# Designing a helical minibinder against EspC

A lone histidine sits on a loop beside a long, largely hydrophobic helical surface of EspC, an ESX-1 secretion-associated protein from Gordonia. That surface is the site for a 66-residue minibinder made of two helices.

Target sequence, possibly a single domain: MGDAGMTVDTDEVARVVGFYHRAAEVVGAAADDIRRHDLGGWAVGEDYRELGDRYREMGRVIADRLTEQSRAAGRLSDTLGRGLSTLIAADHEAADDVGRAAGRRRAAGES

Starting binder: DKKKDEKESSKDKLKEYKKELKDILKRAIKRIKKLVKENQDSIGEDAFEVFQEIFEAFEELLKEFF

Structure prediction before any mutation:
């Protein structure tokens, strides 16, 4: 039990990577939804032109801020994902070393 | 009559636009909260500090614009 707390759990890391990836997708989709509700070509009467311009700017600011948050979550997912890949590669190297050692013992003992 | 109808239609369009943006934000918040709940036991409580920034960003957007 105590020794397990010092070891990285690759399944837990993979879940965290997936979690941030899905969060990035949710936030990015919201930004895309806001951009699709584009008020840019939508005309209001002249009395409401200034208010329409302010609402258009509001939509742009919101979409841009959501995109920044989506990218931040995506960077965390990518960073953790690269760390996970490095750990998996190290595990495969250790397994290959054991396999070679086992193969040598088997060949020697077969005589 | 024509001028009054056009003015009323513009008001309704702007109101609907603002409501739709607010609804998009609220739906996104709900989806993120669901993700947190589904993964809370899997990734530990301390892993959620980053989500405070996302929730704060959404809250600031709602407060600033709605």
């Amino acid at each position: 039990m105590g020794d397990a707390g010092m070891t990285v759990d690759t399944d837990e890391v993979a879940r965290v990577v997936g979690f941030y990836h899905r969060a990035a997708e949710v936030v990015g989709a919201a930004a895309d939804d806001i951009r699709r509700h584009d008020l840019g070509g939508w005309a209001v009467g002249e009395d409401y032109r200034e208010l329409g311009d302010r609402y258009r700017e509001m939509g742009r600011v919101i979409a841009d801020r959501l995109t920044e948050q989506s990218r931040a979550a995506g960077r965390l997912s990518d960073t953790l994902g690269r760390g996970l890949s490095t750990l998996i590669a190290a595990d495969h190297e250790a397994a290959d070393d054991v396999g070679r050692a086992a193969g040598r013992r088997r060949a020697a003992g077969e005589s | 009559d024509k001028k009054k109808d056009e003015k009323e239609s513009s008001k309704d369009k702007l109101k609907e636009y603002k409501k739709e943006l607010k609804d998009i934000l609220k739906r996104a918040i709900k989806r993120i909260k669901k993700l947190v709940k589904e993964n809370q036991d899997s990734i530990g409580e301390d892993a959620f500090e980053v989500f405070q920034e996302i929730f704060e960003a959404f809250e600031e957007l709602l407060k600033e614009f709605f």

Nothing here is measured: the complex structures are predictions, and every effect on binding is computed from them. Each variant is compared with the baseline, meaning the best design so far. All changes are in the binder.

## The first helix and the target's histidine loop

The first variant is Lys13Tyr. In the starting design, this lysine only grazes the target's Trp42 and Ala43. With tyrosine there, the modelled interaction gets stronger, and the variant becomes the baseline. The ring rests against the target's Leu39 and Ala43, while binder Leu14 picks up target Gly52. A broad, fairly rigid ring probably covers this nonpolar patch better than a flexible, charged chain.

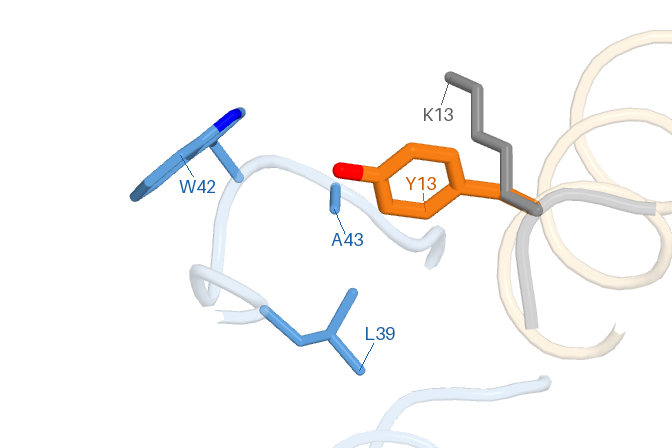
Lys13Tyr beside target Leu39, Trp42 and Ala43, with the old side chain in gray, the new one in orange and target residues in blue. Here and below, any dashes link polar atoms that lie close in one sampled model; the description keeps to bonds found in a majority of the models.

Two turns along the helix, Leu21His replaces a leucine that leans on the target's Ile34. This variant ranks far lower. The histidine keeps Ile34 and also reaches the target's His37 and Met58, so lost contact is not the explanation. A stiff, polar ring may simply be awkward to fit between these side chains.

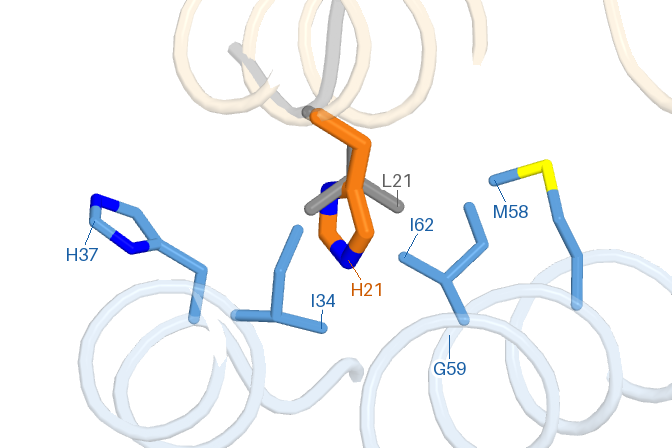
Leu21His with target Ile34, His37, Met58, Gly59 and Ile62.

Tyr13His and Glu20His come as a pair. Tyr13 covers the target's Leu39 and Ala43, and Glu20 lies against target His37 and hydrogen-bonds to it. The pair is predicted to bind much worse. His20 keeps both kinds of contact with His37, but His13 leaves Leu39 for Trp42 and a hydrogen bond to the backbone of Ala43. Uncovering Leu39 is a plausible cost, although neither change is tested alone.

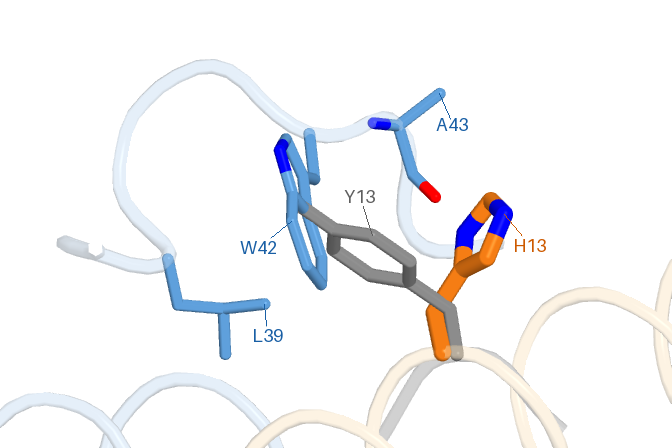
Tyr13His with target Leu39, Trp42 and Ala43.

## The second helix near target Arg65

Leu61Phe enlarges a side chain nestled among the target's Ile62, Arg65 and Leu66. The modelled interaction gets much weaker. The phenylalanine trades Leu66 for Val61, the salt bridge from binder Glu64 to target Arg65 disappears, and binder Phe58 loses target Val27. This suggests that the ring is too bulky for the space and unsettles its neighbours.

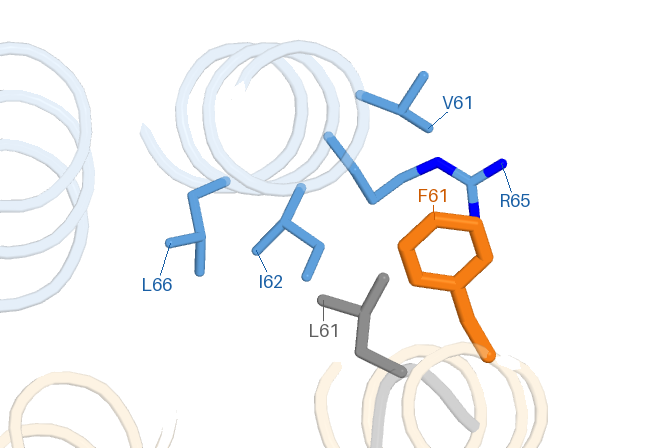
Leu61Phe among target Val61, Ile62, Arg65 and Leu66.

## Along the first helix, from target Tyr48 to Val26

The next variant combines Tyr13Phe with Leu14Phe. Tyr13 sits on the target's Leu39 and Ala43, while Leu14 is surrounded by target Leu39, Val44, Tyr48, Leu51, Gly52 and Tyr55. The combination ranks lower. Phe13 keeps the tyrosine's partners, Phe14 loses Tyr48, and binder Ser10 no longer hydrogen-bonds to the backbone of target Gly45. Crowding at the enclosed position 14 could be responsible, but the missing hydroxyl at 13 cannot be ruled out.

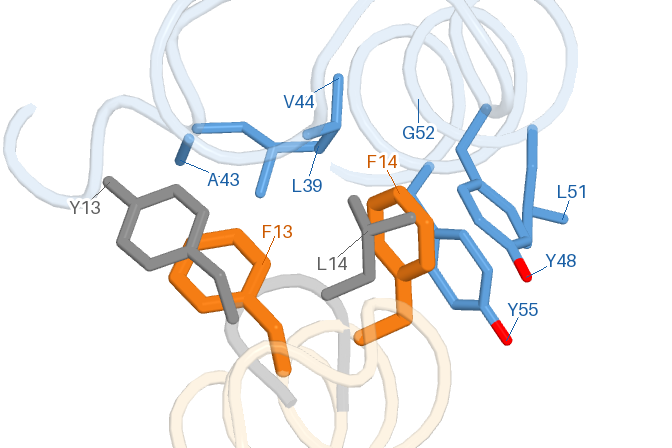
Leu14Phe and Tyr13Phe with target Leu39, Ala43, Val44, Tyr48, Leu51, Gly52 and Tyr55.

Lys7Gln and Leu25Asp alter distant parts of this helix. In the baseline, Lys7 lies along the target's Tyr48 and forms a salt bridge with its Asp47, and Leu25 meets target Ile62 and Leu66. Predicted binding is far worse, and the binder cannot be placed reliably enough to read new contacts. Burying a carboxylate against hydrophobic side chains is usually costly, so Asp25 is the natural suspect, though losing the lysine's charge may contribute.

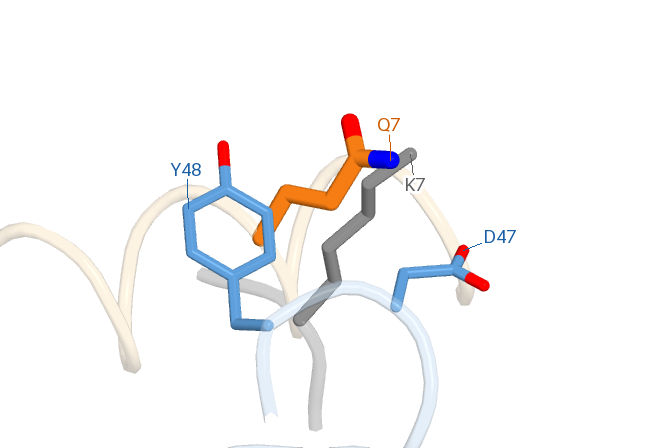
Lys7Gln with target Asp47 and Tyr48.

Ala28Glu changes a small residue that just brushes the target's Val26 and Ala30. This variant falls far down the ranking, and its docked position is too uncertain to interpret. The likely problem is that glutamate brings both bulk and charge to a close, nonpolar approach between helices. A residue can matter even when it makes little contact.

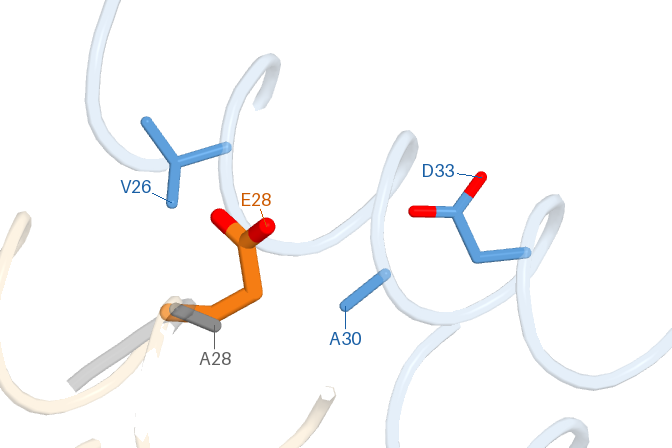
Ala28Glu near target Val26, Ala30 and Asp33.

Back near the binder's N-terminus, Lys11Leu replaces a lysine that rests on the target's Tyr48. The modelled interaction is about as strong as before, and the baseline stays. The leucine gives up Tyr48 and only skims target Leu51, so its extra hydrophobicity seems to find little to cover.

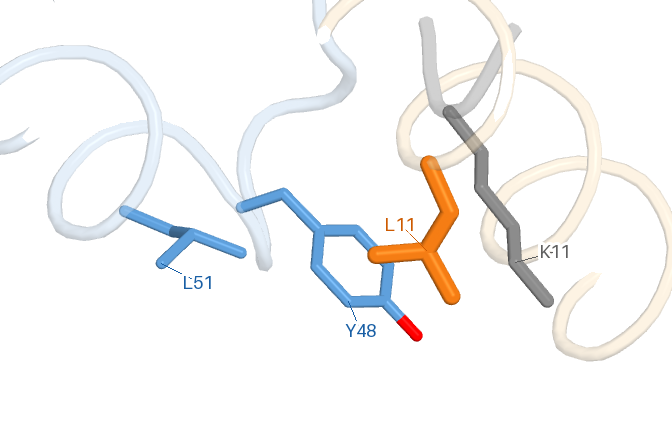
Lys11Leu with target Tyr48 and Leu51.

Leu21Lys returns to the leucine that touches the target's Ile34. The ranking is essentially unchanged, so leucine is kept. The lysine's hydrocarbon stem lies against target Ile34 and Met58, and it hydrogen-bonds to the backbone of Ile34 and His37. Polarity alone therefore seems not to explain the histidine result. A flexible chain can apparently keep the nonpolar contact while steering its charged tip to suitable partners.

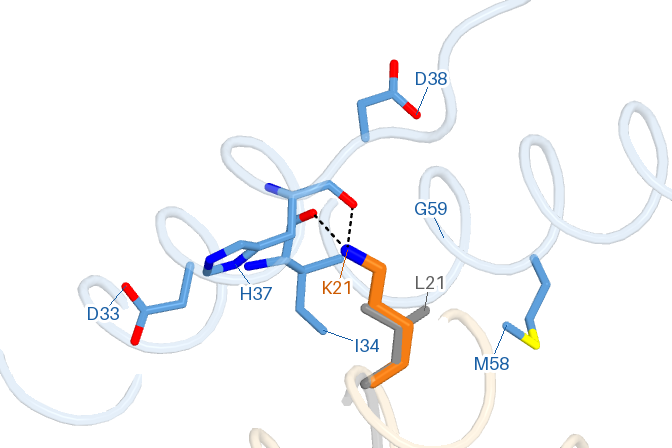
Leu21Lys with target Asp33, Ile34, His37, Asp38, Met58 and Gly59.

Ser10Val and Lys11Tyr change adjacent positions. Ser10 touches the target's Val44 and Tyr48 and hydrogen-bonds to the backbone of Gly45, while Lys11 rests on Tyr48. This variant is predicted to bind better and becomes the new baseline. Val10 keeps Val44 and Tyr48 without the hydrogen bond, and Tyr11 settles against target Leu51, although binder Leu14 loses target Tyr48 and Gly52. Better nonpolar coverage of this patch probably outweighs those losses, but the gain cannot be assigned to either change alone.

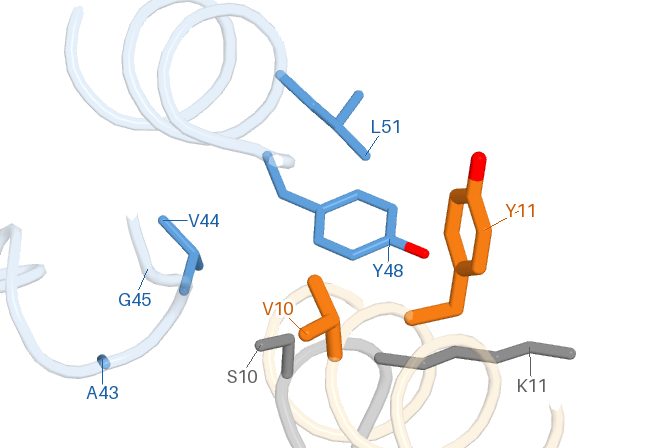
Ser10Val and Lys11Tyr with target Ala43, Val44, Gly45, Tyr48 and Leu51.

## Where the binder's two termini meet the target

Tyr11Pro is combined with Leu61Phe. Tyr11 contacts the target's Leu51, and Leu61 contacts its Ile62, Arg65 and Leu66. Together the changes weaken the modelled interaction. Pro11 touches Tyr48 instead of Leu51, binder Val10 shifts from target Val44 and Tyr48 to Leu51, and Phe61 again swaps Leu66 for Val61. Proline may distort the helix, but Leu61Phe ranks far lower by itself on the earlier baseline, so the proline's share is unclear.

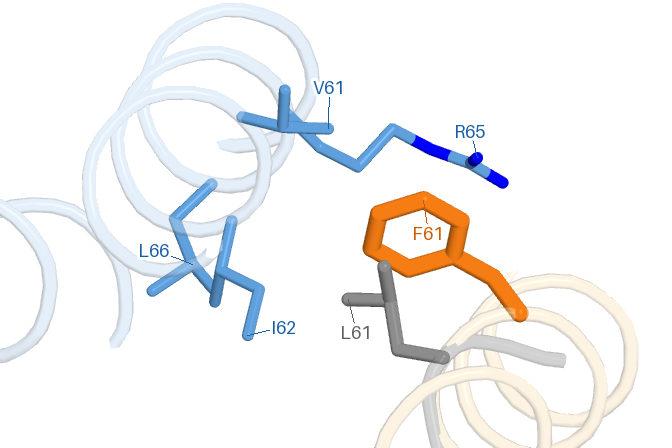
Leu61Phe with target Val61, Ile62, Arg65 and Leu66.

At the end of the second helix, Phe65Leu shrinks a side chain that spans the target's Met58, Val61 and Ile62. The result is predicted to bind far worse. Leu65 sits against Tyr55 and Met58, with a backbone hydrogen bond to Tyr55, and binder Lys18 loses both of those target residues. The large ring may be what holds this end of the binder in register.

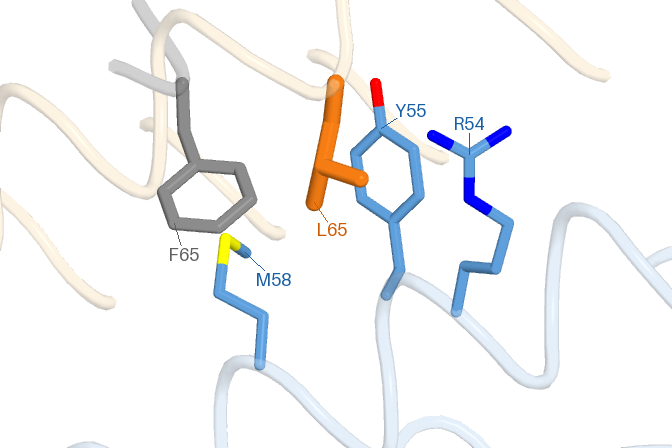
Phe65Leu with target Arg54, Tyr55 and Met58, shown with the old binder laid onto the new pose.

## The middle of the site, around target Ile34 and Val27

Leu21His is now tried on the current baseline, where the leucine still touches the target's Ile34. It ranks lower here too, though less dramatically. Histidine again contacts Ile34, His37 and Met58, but lacks the backbone hydrogen bonds that lysine forms. That fits the idea of a rigid polar group held where it finds no good partner.

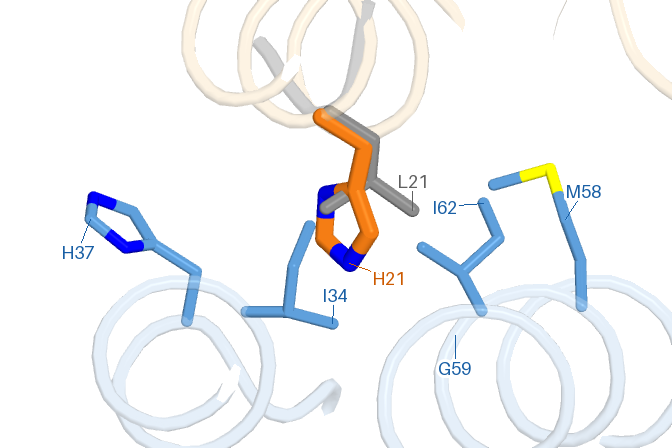
Leu21His on the current baseline, with target Ile34, His37, Met58, Gly59 and Ile62.

Phe58Ile removes a second-helix ring that bridges the target's Val27 and Leu66. Predicted binding hardly moves, and the baseline keeps its phenylalanine. Isoleucine holds Leu66 and lets go of Val27, which suggests that a sizeable aliphatic side chain is enough here.

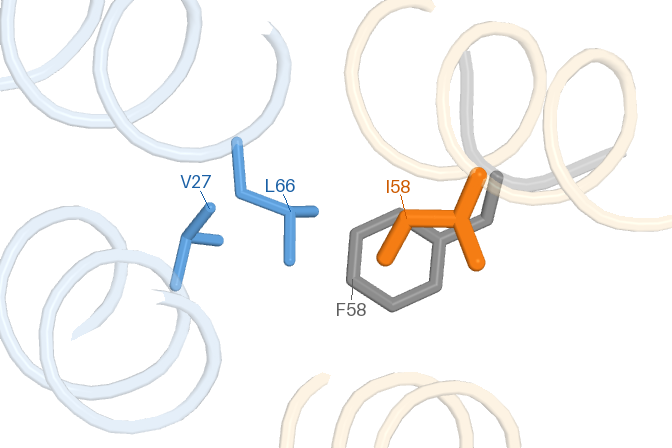
Phe58Ile with target Val27 and Leu66.

On the first helix, Arg31Phe replaces an arginine that lies across the target's Val26. The modelled interaction becomes far weaker. Phenylalanine still touches Val26, while binder Phe48 loses target Phe19 and binder Ile54 loses target Val27. The local contact does not explain the drop, but those losses hint that the ring alters how the second helix sits.

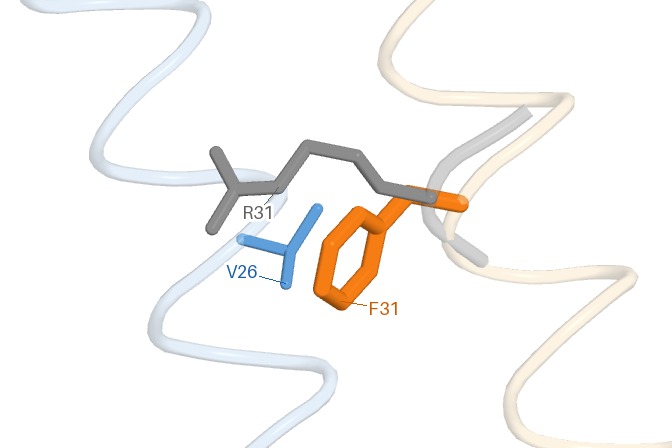
Arg31Phe beside target Val26.

Leu14Phe is paired with Phe58Val. Leu14 now sits among the target's Leu39, Val44, Leu51 and Tyr55, and Phe58 touches its Val27 and Leu66. This variant is predicted to bind worse. Phe14 keeps the leucine's partners and adds Gly52, whereas Val58 scarcely reaches Leu66, and binder Ile54 loses target Val27. Valine may be too short where isoleucine suffices, or the ring at 14 may crowd its pocket; the pairing leaves both possibilities open.

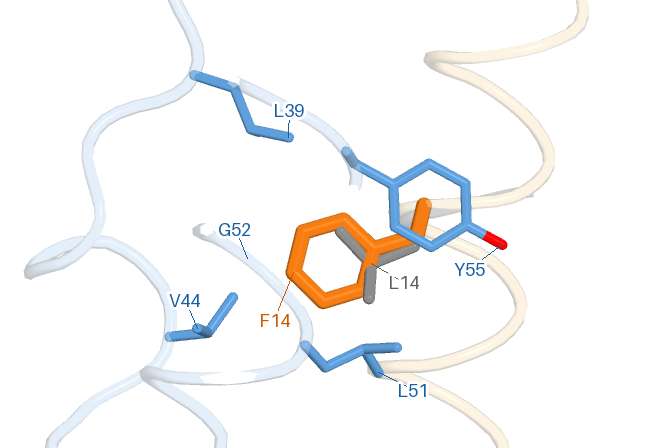
Leu14Phe with target Leu39, Val44, Leu51, Gly52 and Tyr55.

## What EspC wants from a binder

The best design carries Ser10Val, Lys11Tyr and Lys13Tyr. It ranks far above the start, and its interface is predicted with confidence.

Final binder: DKKKDEKESVYDYLKEYKKELKDILKRAIKRIKKLVKENQDSIGEDAFEVFQEIFEAFEELLKEFF

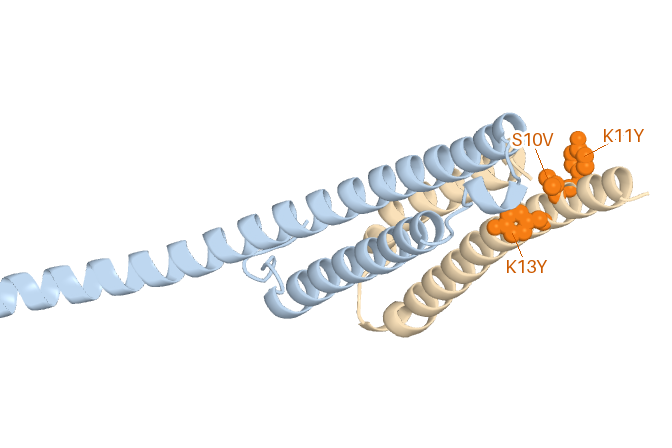
The whole final complex, with the target in pale blue, the binder in pale orange and the side chains that differ from the start as orange spheres.

The predictions favor nonpolar and aromatic coverage of the target patch formed by Leu39, Ala43, Val44, Tyr48 and Leu51. On the binder, that means tyrosine at 13 and the Val10 and Tyr11 pair, around a leucine at 14. Both variants with phenylalanine at 14 rank lower, though each includes another change.

Along the target's Ile62 and Leu66, the models favor hydrophobic side chains of matching size: leucine at binder 61, phenylalanine at 65, phenylalanine or isoleucine at 58, and probably leucine at 25. Binder Glu64 adds a salt bridge to target Arg65. At the other end, binder Leu35, Ile43, Phe48 and Phe51 surround target Phe19, a cluster that no variant tests directly.

In the middle, the predictions favor a small residue at binder 28, arginine at 31, and leucine or lysine at 21. They argue against rings at 21, 31 and 61, a smaller side chain at 65, and acidic residues facing the target's nonpolar surface from 28 and probably 25.